# Fitting a minibinder to a Parvularcula TIGR02301 family protein

The site on this TIGR02301 family protein from Parvularcula poses a chemical problem: leucines, isoleucines and aromatic rings lie among arginines, lysines and acidic residues. A 63-residue minibinder has to cover the nonpolar surface without stranding charges away from water.

Target sequence: MLALAALLLALQADPPPSTAPDAKAVFEERQEDLITLAGALGGLHRLNQLCPGYGRVSIFRDRMKEIIDGEKPPRDTREQMIANFNTGYRRMTRLHFTCSAQAEADFRSEALAAYSVSEKLSAPLLVR

Starting binder: MPTPEEIRRAFDRPDDGASRRFAGLSRAERSEVLLENLALLLELIDNPGDPEAEARYFAQIAM

A model of the two together, with the target as the first chain:
Amino acid sequence: MLALAALLLALQADPPPSTAPDAKAVFEERQEDLITLAGALGGLHRLNQLCPGYGRVSIFRDRMKEIIDGEKPPRDTREQMIANFNTGYRRMTRLHFTCSAQAEADFRSEALAAYSVSEKLSAPLLVR
Amino acid sequence: MPTPEEIRRAFDRPDDGASRRFAGLSRAERSEVLLENLALLLELIDNPGDPEAEARYFAQIAM
Repeated sequence: MLALAALLLALQADPPPSTAPDAKAVFEERQEDLITLAGALGGLHRLNQLCPGYGRVSIFRDRMKEIIDGEKPPRDTREQMIANFNTGYRRMTRLHFTCSAQAEADFRSEALAAYSVSEKLSAPLLVR
Repeated sequence: MPTPEEIRRAFDRPDDGASRRFAGLSRAERSEVLLENLALLLELIDNPGDPEAEARYFAQIAM
């Protein structure tokens, strides 16, 4: 008679995981990915200055601004994006003085890094 | 070499005329523009001197 309640509680002992921690984790991962993207764009900005033939010198800085303006990230994320853009820019400045073969290889590596993280950032936004 | 403060100001400025072209774009559309830009950049880097790769890349970034 009352033993059925204990049985039903045992079947309900393992509720599905909460979505609330997953939602916060997803948001925080997106902020980190935006910061990663900013670093790659900063590197591309410097390498585009060194290696002509890829358009306006400011194109990747402009793309960074367009992303920030659309994402409207929290101030802490925005500041880290700007700081990491500068970090990526300064890193390429220290590594390269001319458009050498290694500068072109790093151009490709930064473009691929930016592409990979941009693909990750775009996937949740493709709602069809 | 730009200072950290000069870099920060470039991103703190309100939309100018060029950014105003994209003011109506959603977050998703802005992300897609960047993604396409990078895809065509990689194609151009991997195919130097290819006139079709150049044409696609420069058409994309002219927008």

All structures and effects on binding here are computed from a model of the interface, not measured. Each mutant carries one change to the binder and is compared with the parent, the best design so far.

## 1. F58→E

Q: F58, in the binder's third helix, rests on target Y54 and G55. What does F58→E do?

A: Predicted binding is essentially unchanged, and the parent stays. Glutamate only grazes target G55, so the ring's packing appears dispensable.

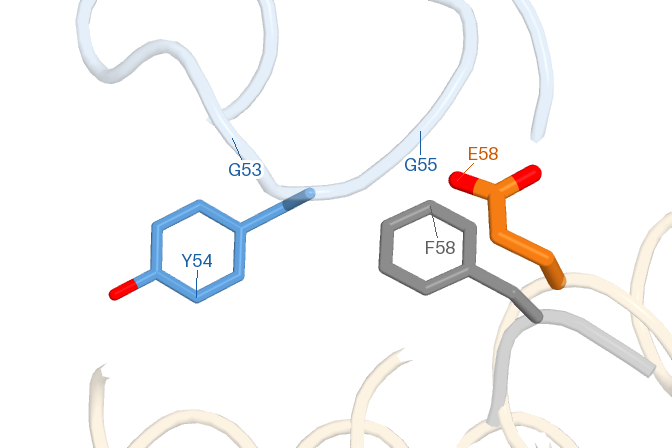
F58→E near target Y54 and G55, with the old side chain gray, the new one orange and target residues blue. Here and below, any dashes link polar atoms that lie close in one sampled model; the description keeps to bonds found in a majority of the models.

## 2. P4→R

Q: Binder P4, in the first helix, brushes target N86 and R90. How does P4→R fare?

A: It ranks level with the parent, which is kept. Arginine sits near the like-charged target R90, but water may screen the repulsion.

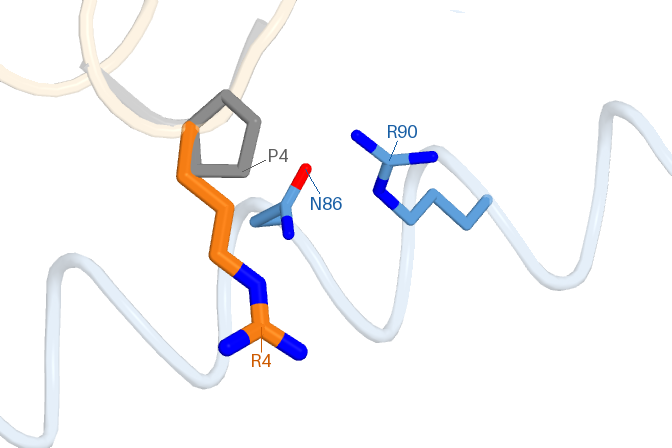
P4→R beside target N86 and R90.

## 3. F11→H

Q: First-helix F11 nestles among target R61, M64, K65, I68, I82 and F85, its backbone hydrogen-bonding to R78. What follows from F11→H?

A: The change is predicted to impair binding severely and is dropped. Histidine makes only a backbone hydrogen bond to target K65. Its smaller, polar ring probably suits this greasy pocket poorly.

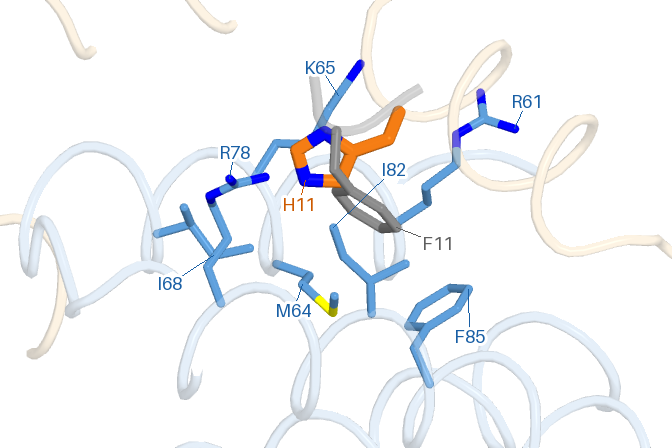
F11→H with target M64, K65, I68, I82 and F85.

## 4. R8→N

Q: R8, also in the first helix, lightly touches target I82. Does R8→N matter?

A: The mutant ranks lower and is set aside. Asparagine packs against target I82, while binder R27 leaves target G70. These contacts offer no clear explanation.

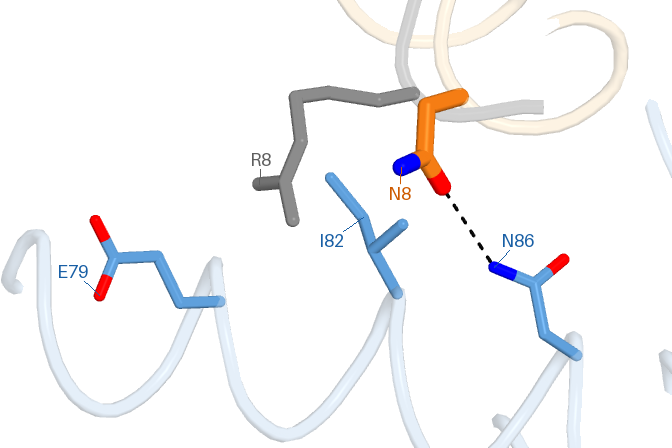
R8→N near target E79, I82 and N86.

## 5. L41→Y

Q: Binder L41, in the second helix, lies against target Y54, F60, F107 and A111. What about L41→Y?

A: It comes out far behind in the prediction, so the parent stands. The model cannot place the binder reliably, perhaps because the pocket has no room for a ring and hydroxyl.

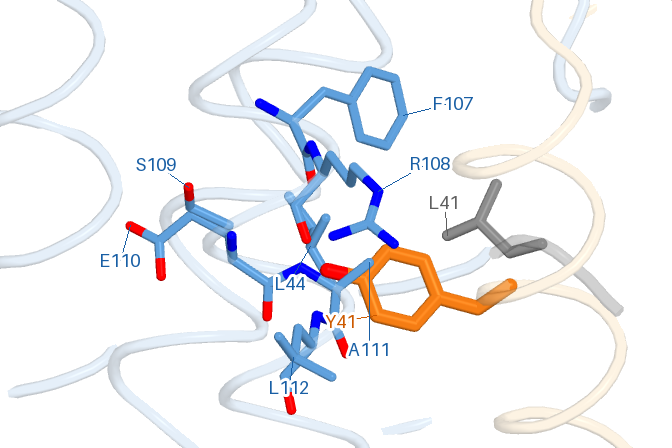
L41→Y laid onto the parent's pose, near target F107, R108 and A111.

## 6. L34→R

Q: On the same helix, binder L34 meets target L37, R63 and I67. What is the effect of L34→R?

A: It is predicted to destabilize the complex greatly and is discarded. No dependable binding arrangement emerges. Burying a positive charge beside target R63 is a plausible cause.

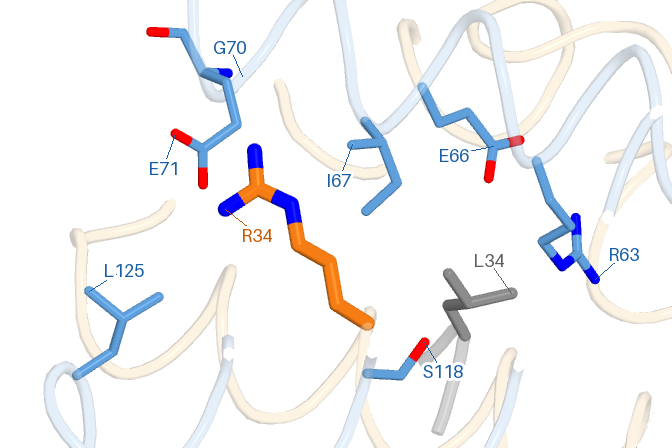
L34→R laid onto the parent's pose, near target R63, E66 and I67.

## 7. R30→A

Q: Binder R30, in the second helix, hydrogen-bonds to the backbone of target E66 and touches G70. How does R30→A compare?

A: The ranking holds steady, and the parent remains. The binder adopts a different pose, with alanine just reaching target A111, so the tie says little about the original hydrogen bond.

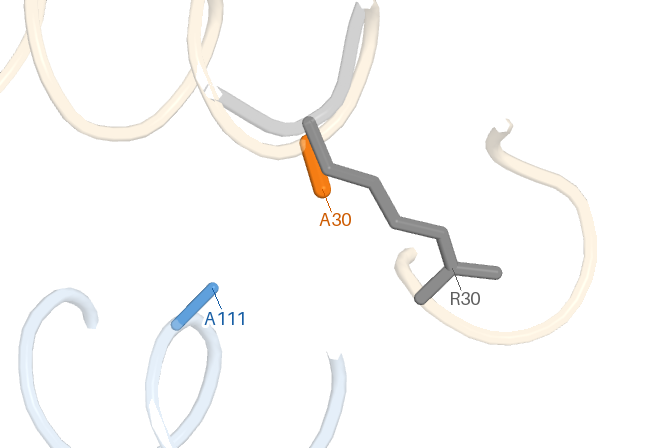
R30→A near target A111, with the parent laid onto the new pose.

## 8. I61→R

Q: Third-helix I61 leans on target I59. What happens with I61→R?

A: The prediction is a draw, leaving the parent in place. Arginine finds no lasting partner, but binder A62 and M63 gain backbone hydrogen bonds to target R56. These may offset losses, including binder N37's bond to target R63.

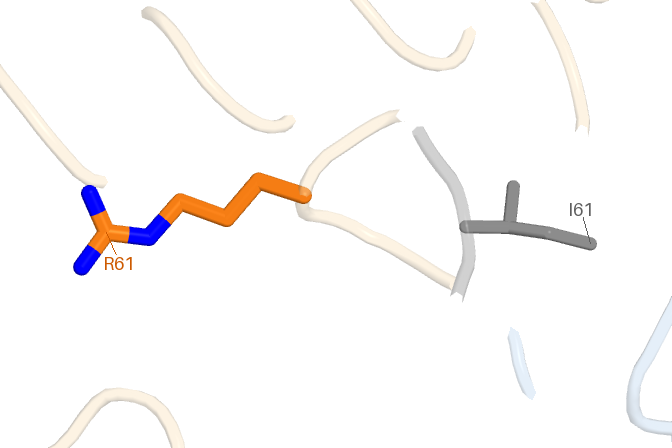
I61→R with the parent laid onto the new pose and no target residue close enough to draw.

## 9. L41→A

Q: Binder L41 occupies the pocket lined by target Y54, F60, F107 and A111. How does L41→A rank?

A: It ranks far lower and is not kept. The binder's placement is again uncertain. With tyrosine and alanine both far behind, the pocket seems to need a nonpolar side chain of about leucine's size.

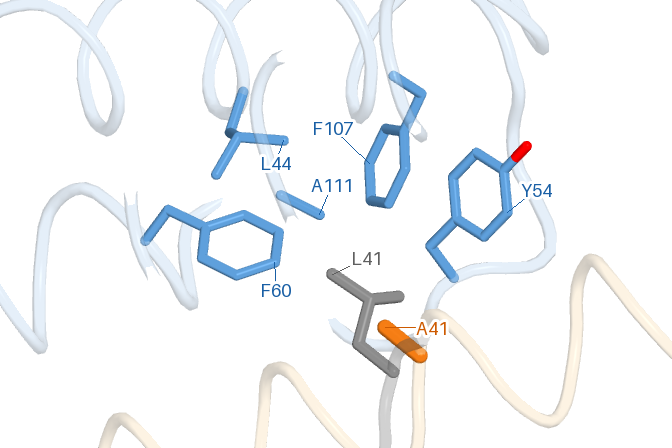
L41→A with target Y54, F60, F107 and A111.

## 10. S31→W

Q: Second-helix S31 skims target I67, S122 and L125. What does S31→W do?

A: It is predicted to improve binding, and this mutant becomes the parent. Tryptophan packs against target L34, L37, I67, E71, S118, L121 and S122, and hydrogen-bonds to E71. It probably fills a hollow that serine leaves open, while giving its ring NH a partner.

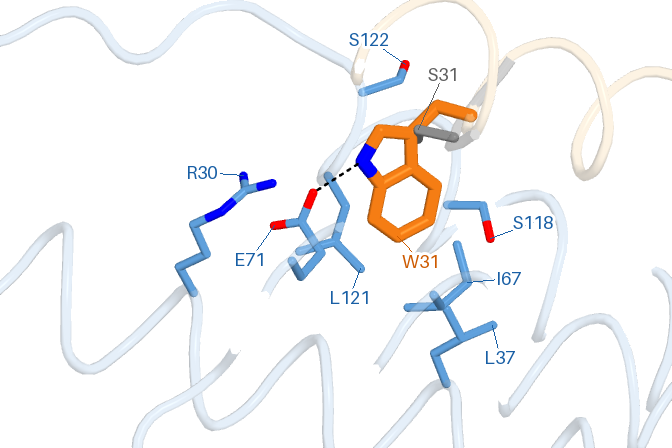
S31→W among target L37, I67, E71, L121 and S122.

## 11. I61→V

Q: In this parent, binder I61 touches target I59 and makes a backbone hydrogen bond to R56. Does I61→V alter anything?

A: No real difference is predicted, and the parent is retained. Valine preserves both interactions, suggesting that isoleucine's extra carbon adds little.

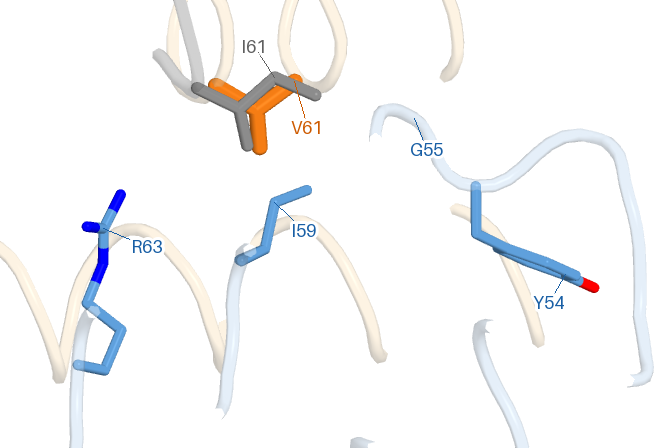
I61→V near target I59 and R63.

## 12. P4→Y

Q: Binder P4 now packs against target R90. Where does P4→Y land?

A: It ties with the parent in the prediction and is not adopted. Tyrosine lies on target I82 and A83 instead. Since arginine also ties, this position looks permissive.

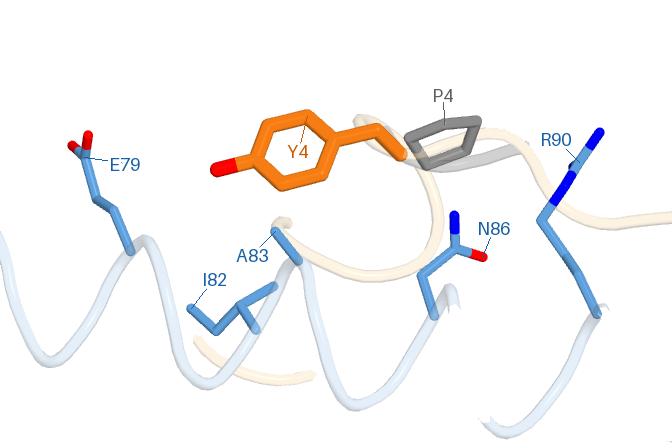
P4→Y near target I82, A83 and R90.

## 13. R30→K

Q: Binder R30 here rests on target G70. What comes of R30→K?

A: The mutant ranks about equally, so arginine stays. Lysine makes only glancing contact with target E66, I67, D69 and G70. Together with the alanine result, this suggests arginine is optional.

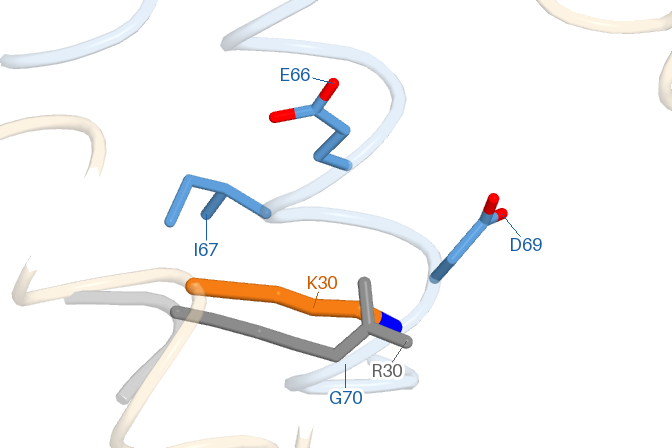
R30→K beside target E66, D69 and G70.

## 14. L35→P

Q: Second-helix L35 lies on target Y115, S118 and E119. How does L35→P fare?

A: The change is expected to hurt and is left behind. Proline touches the same residues, but binder L42 and D46 lose their packing on target R108. Lacking a backbone NH, proline may distort the helix.

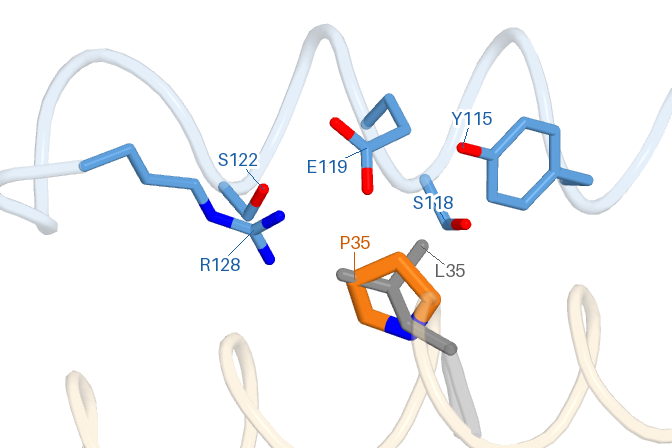
L35→P against target Y115, S118 and E119.

## 15. I7→A

Q: First-helix I7 packs against target F85 and N86. What is the effect of I7→A?

A: The mutant comes out ahead in the prediction and is the new parent. Alanine sits on target Y89 and R90, binder M1 reaches target F97, and binder P2 meets target R46 and T93. The smaller side chain may let this end settle differently, outweighing the lost salt bridge between binder D12 and target R78.

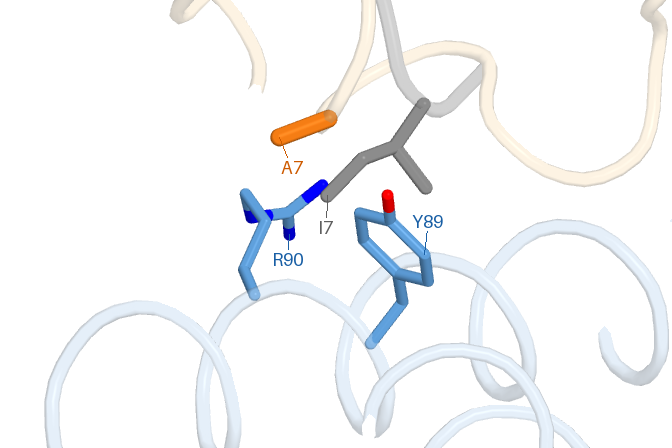
I7→A near target Y89 and R90, with the parent laid onto the new pose.

## 16. L44→A

Q: Binder L44, in the second helix, touches target Y54. What about L44→A?

A: Binding is predicted to be impaired, so leucine stays. Alanine has no consistent target contact, probably being too short to cover the tyrosine ring.

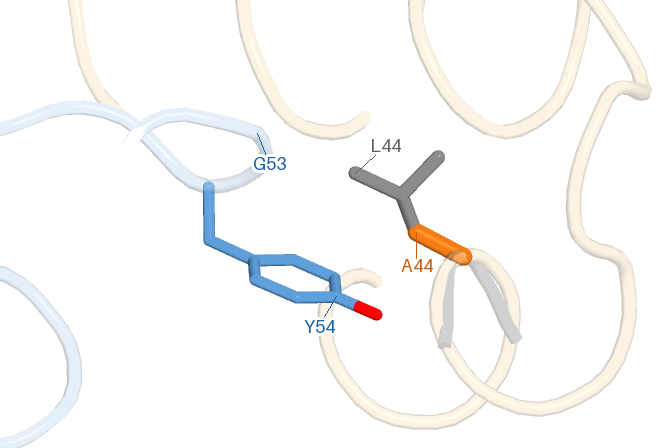
L44→A beside target G53 and Y54.

## 17. I45→L

Q: Neighbouring binder I45 contacts target Y54, F107 and R108. How does I45→L compare?

A: The two rank alike, and the parent carries on. Leucine reaches the same residues, so nonpolar bulk may matter more here than branching.

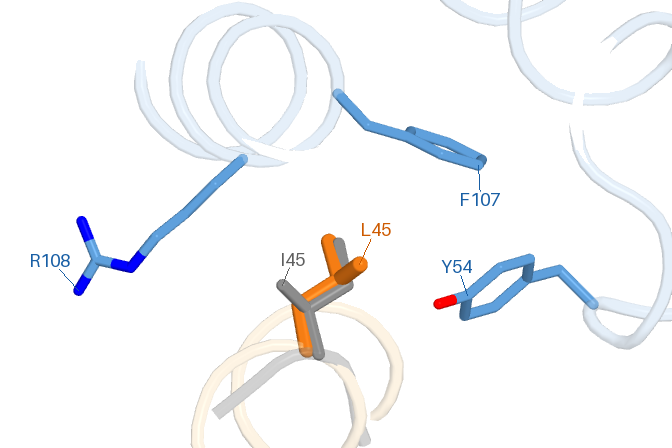
I45→L with target Y54, F107 and R108.

## 18. W31→Q

Q: Binder W31 spans the hollow around target L37, I67 and L121 and hydrogen-bonds to E71. What follows from W31→Q?

A: This is predicted to destabilize the complex, and tryptophan is kept. Glutamine still bonds to target E71 but packs only against I67 and L125. As serine also trails, tryptophan's advantage likely lies in its broad ring.

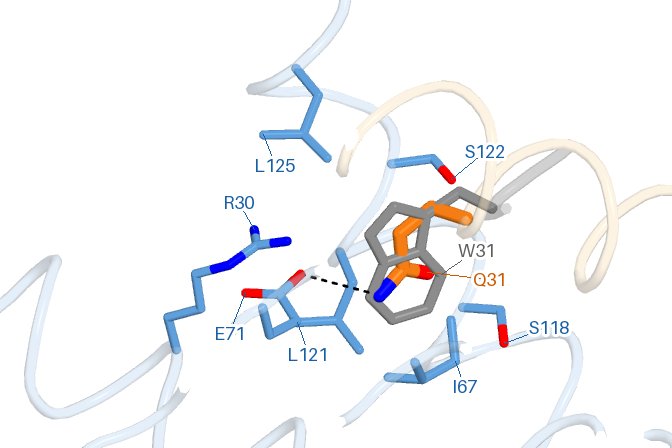
W31→Q among target I67, E71, L121 and L125.

## 19. F22→L

Q: F22, in the loop between the binder's first two helices, rests on target E66. What does F22→L do?

A: It is expected to help and is carried forward. Leucine keeps that packing and adds a backbone hydrogen bond to target E66. Binder R20 gains one to target D62 and packs against target R56 despite their like charges. A smaller side chain may let the loop lie closer.

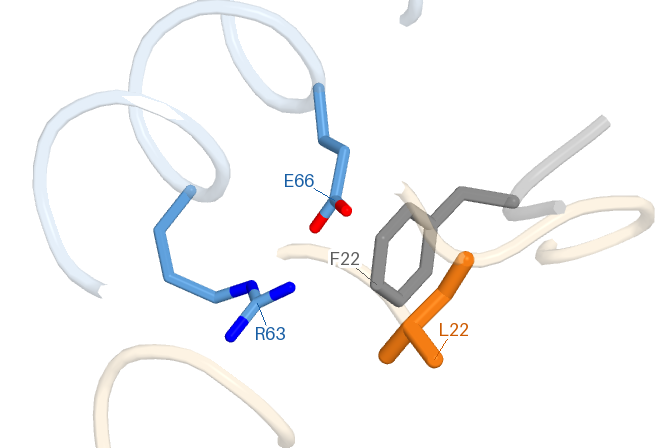
F22→L near target R63 and E66.

## What the target wants

The best design combines S31→W, I7→A and F22→L. It ranks far above the start, with a confidently predicted interface.

Final binder: MPTPEEARRAFDRPDDGASRRLAGLSRAERWEVLLENLALLLELIDNPGDPEAEARYFAQIAM

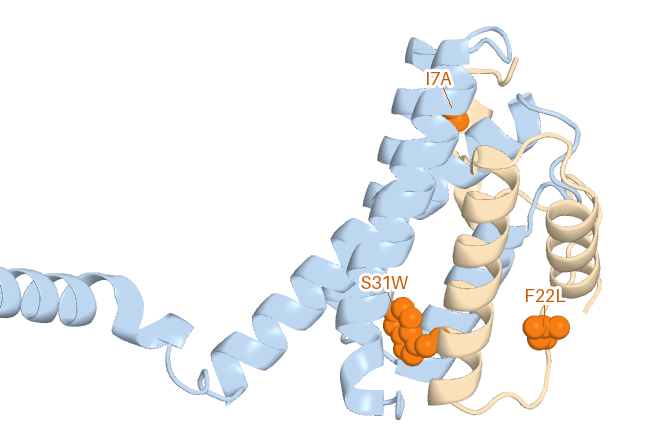
The final complex, with the target pale blue, the binder pale orange and side chains that differ from the start as orange spheres.

The predictions favor a nonpolar face along the binder's second helix. Leucine suits binder position 34, against target L37 and I67, and position 41, against target Y54, F60 and F107. Position 31 prefers tryptophan's large ring, with target E71 accepting a hydrogen bond. Position 44 needs enough length to reach target Y54, position 35 prefers leucine to proline, and position 45 takes either isoleucine or leucine.

Outside that helix, the predictions favor phenylalanine at binder position 11, in the pocket around target M64, I82 and F85, with a small alanine at 7 and leucine in the loop at 22. Binder positions 4, 30, 58 and 61 tolerate the changes tried, though none brings a predicted gain.

The changes to avoid, by these predictions, are charge at 34, a polar ring at 11, a much larger or smaller residue at 41, trimming 31 or 44, proline at 35 and, for unclear reasons, asparagine at 8.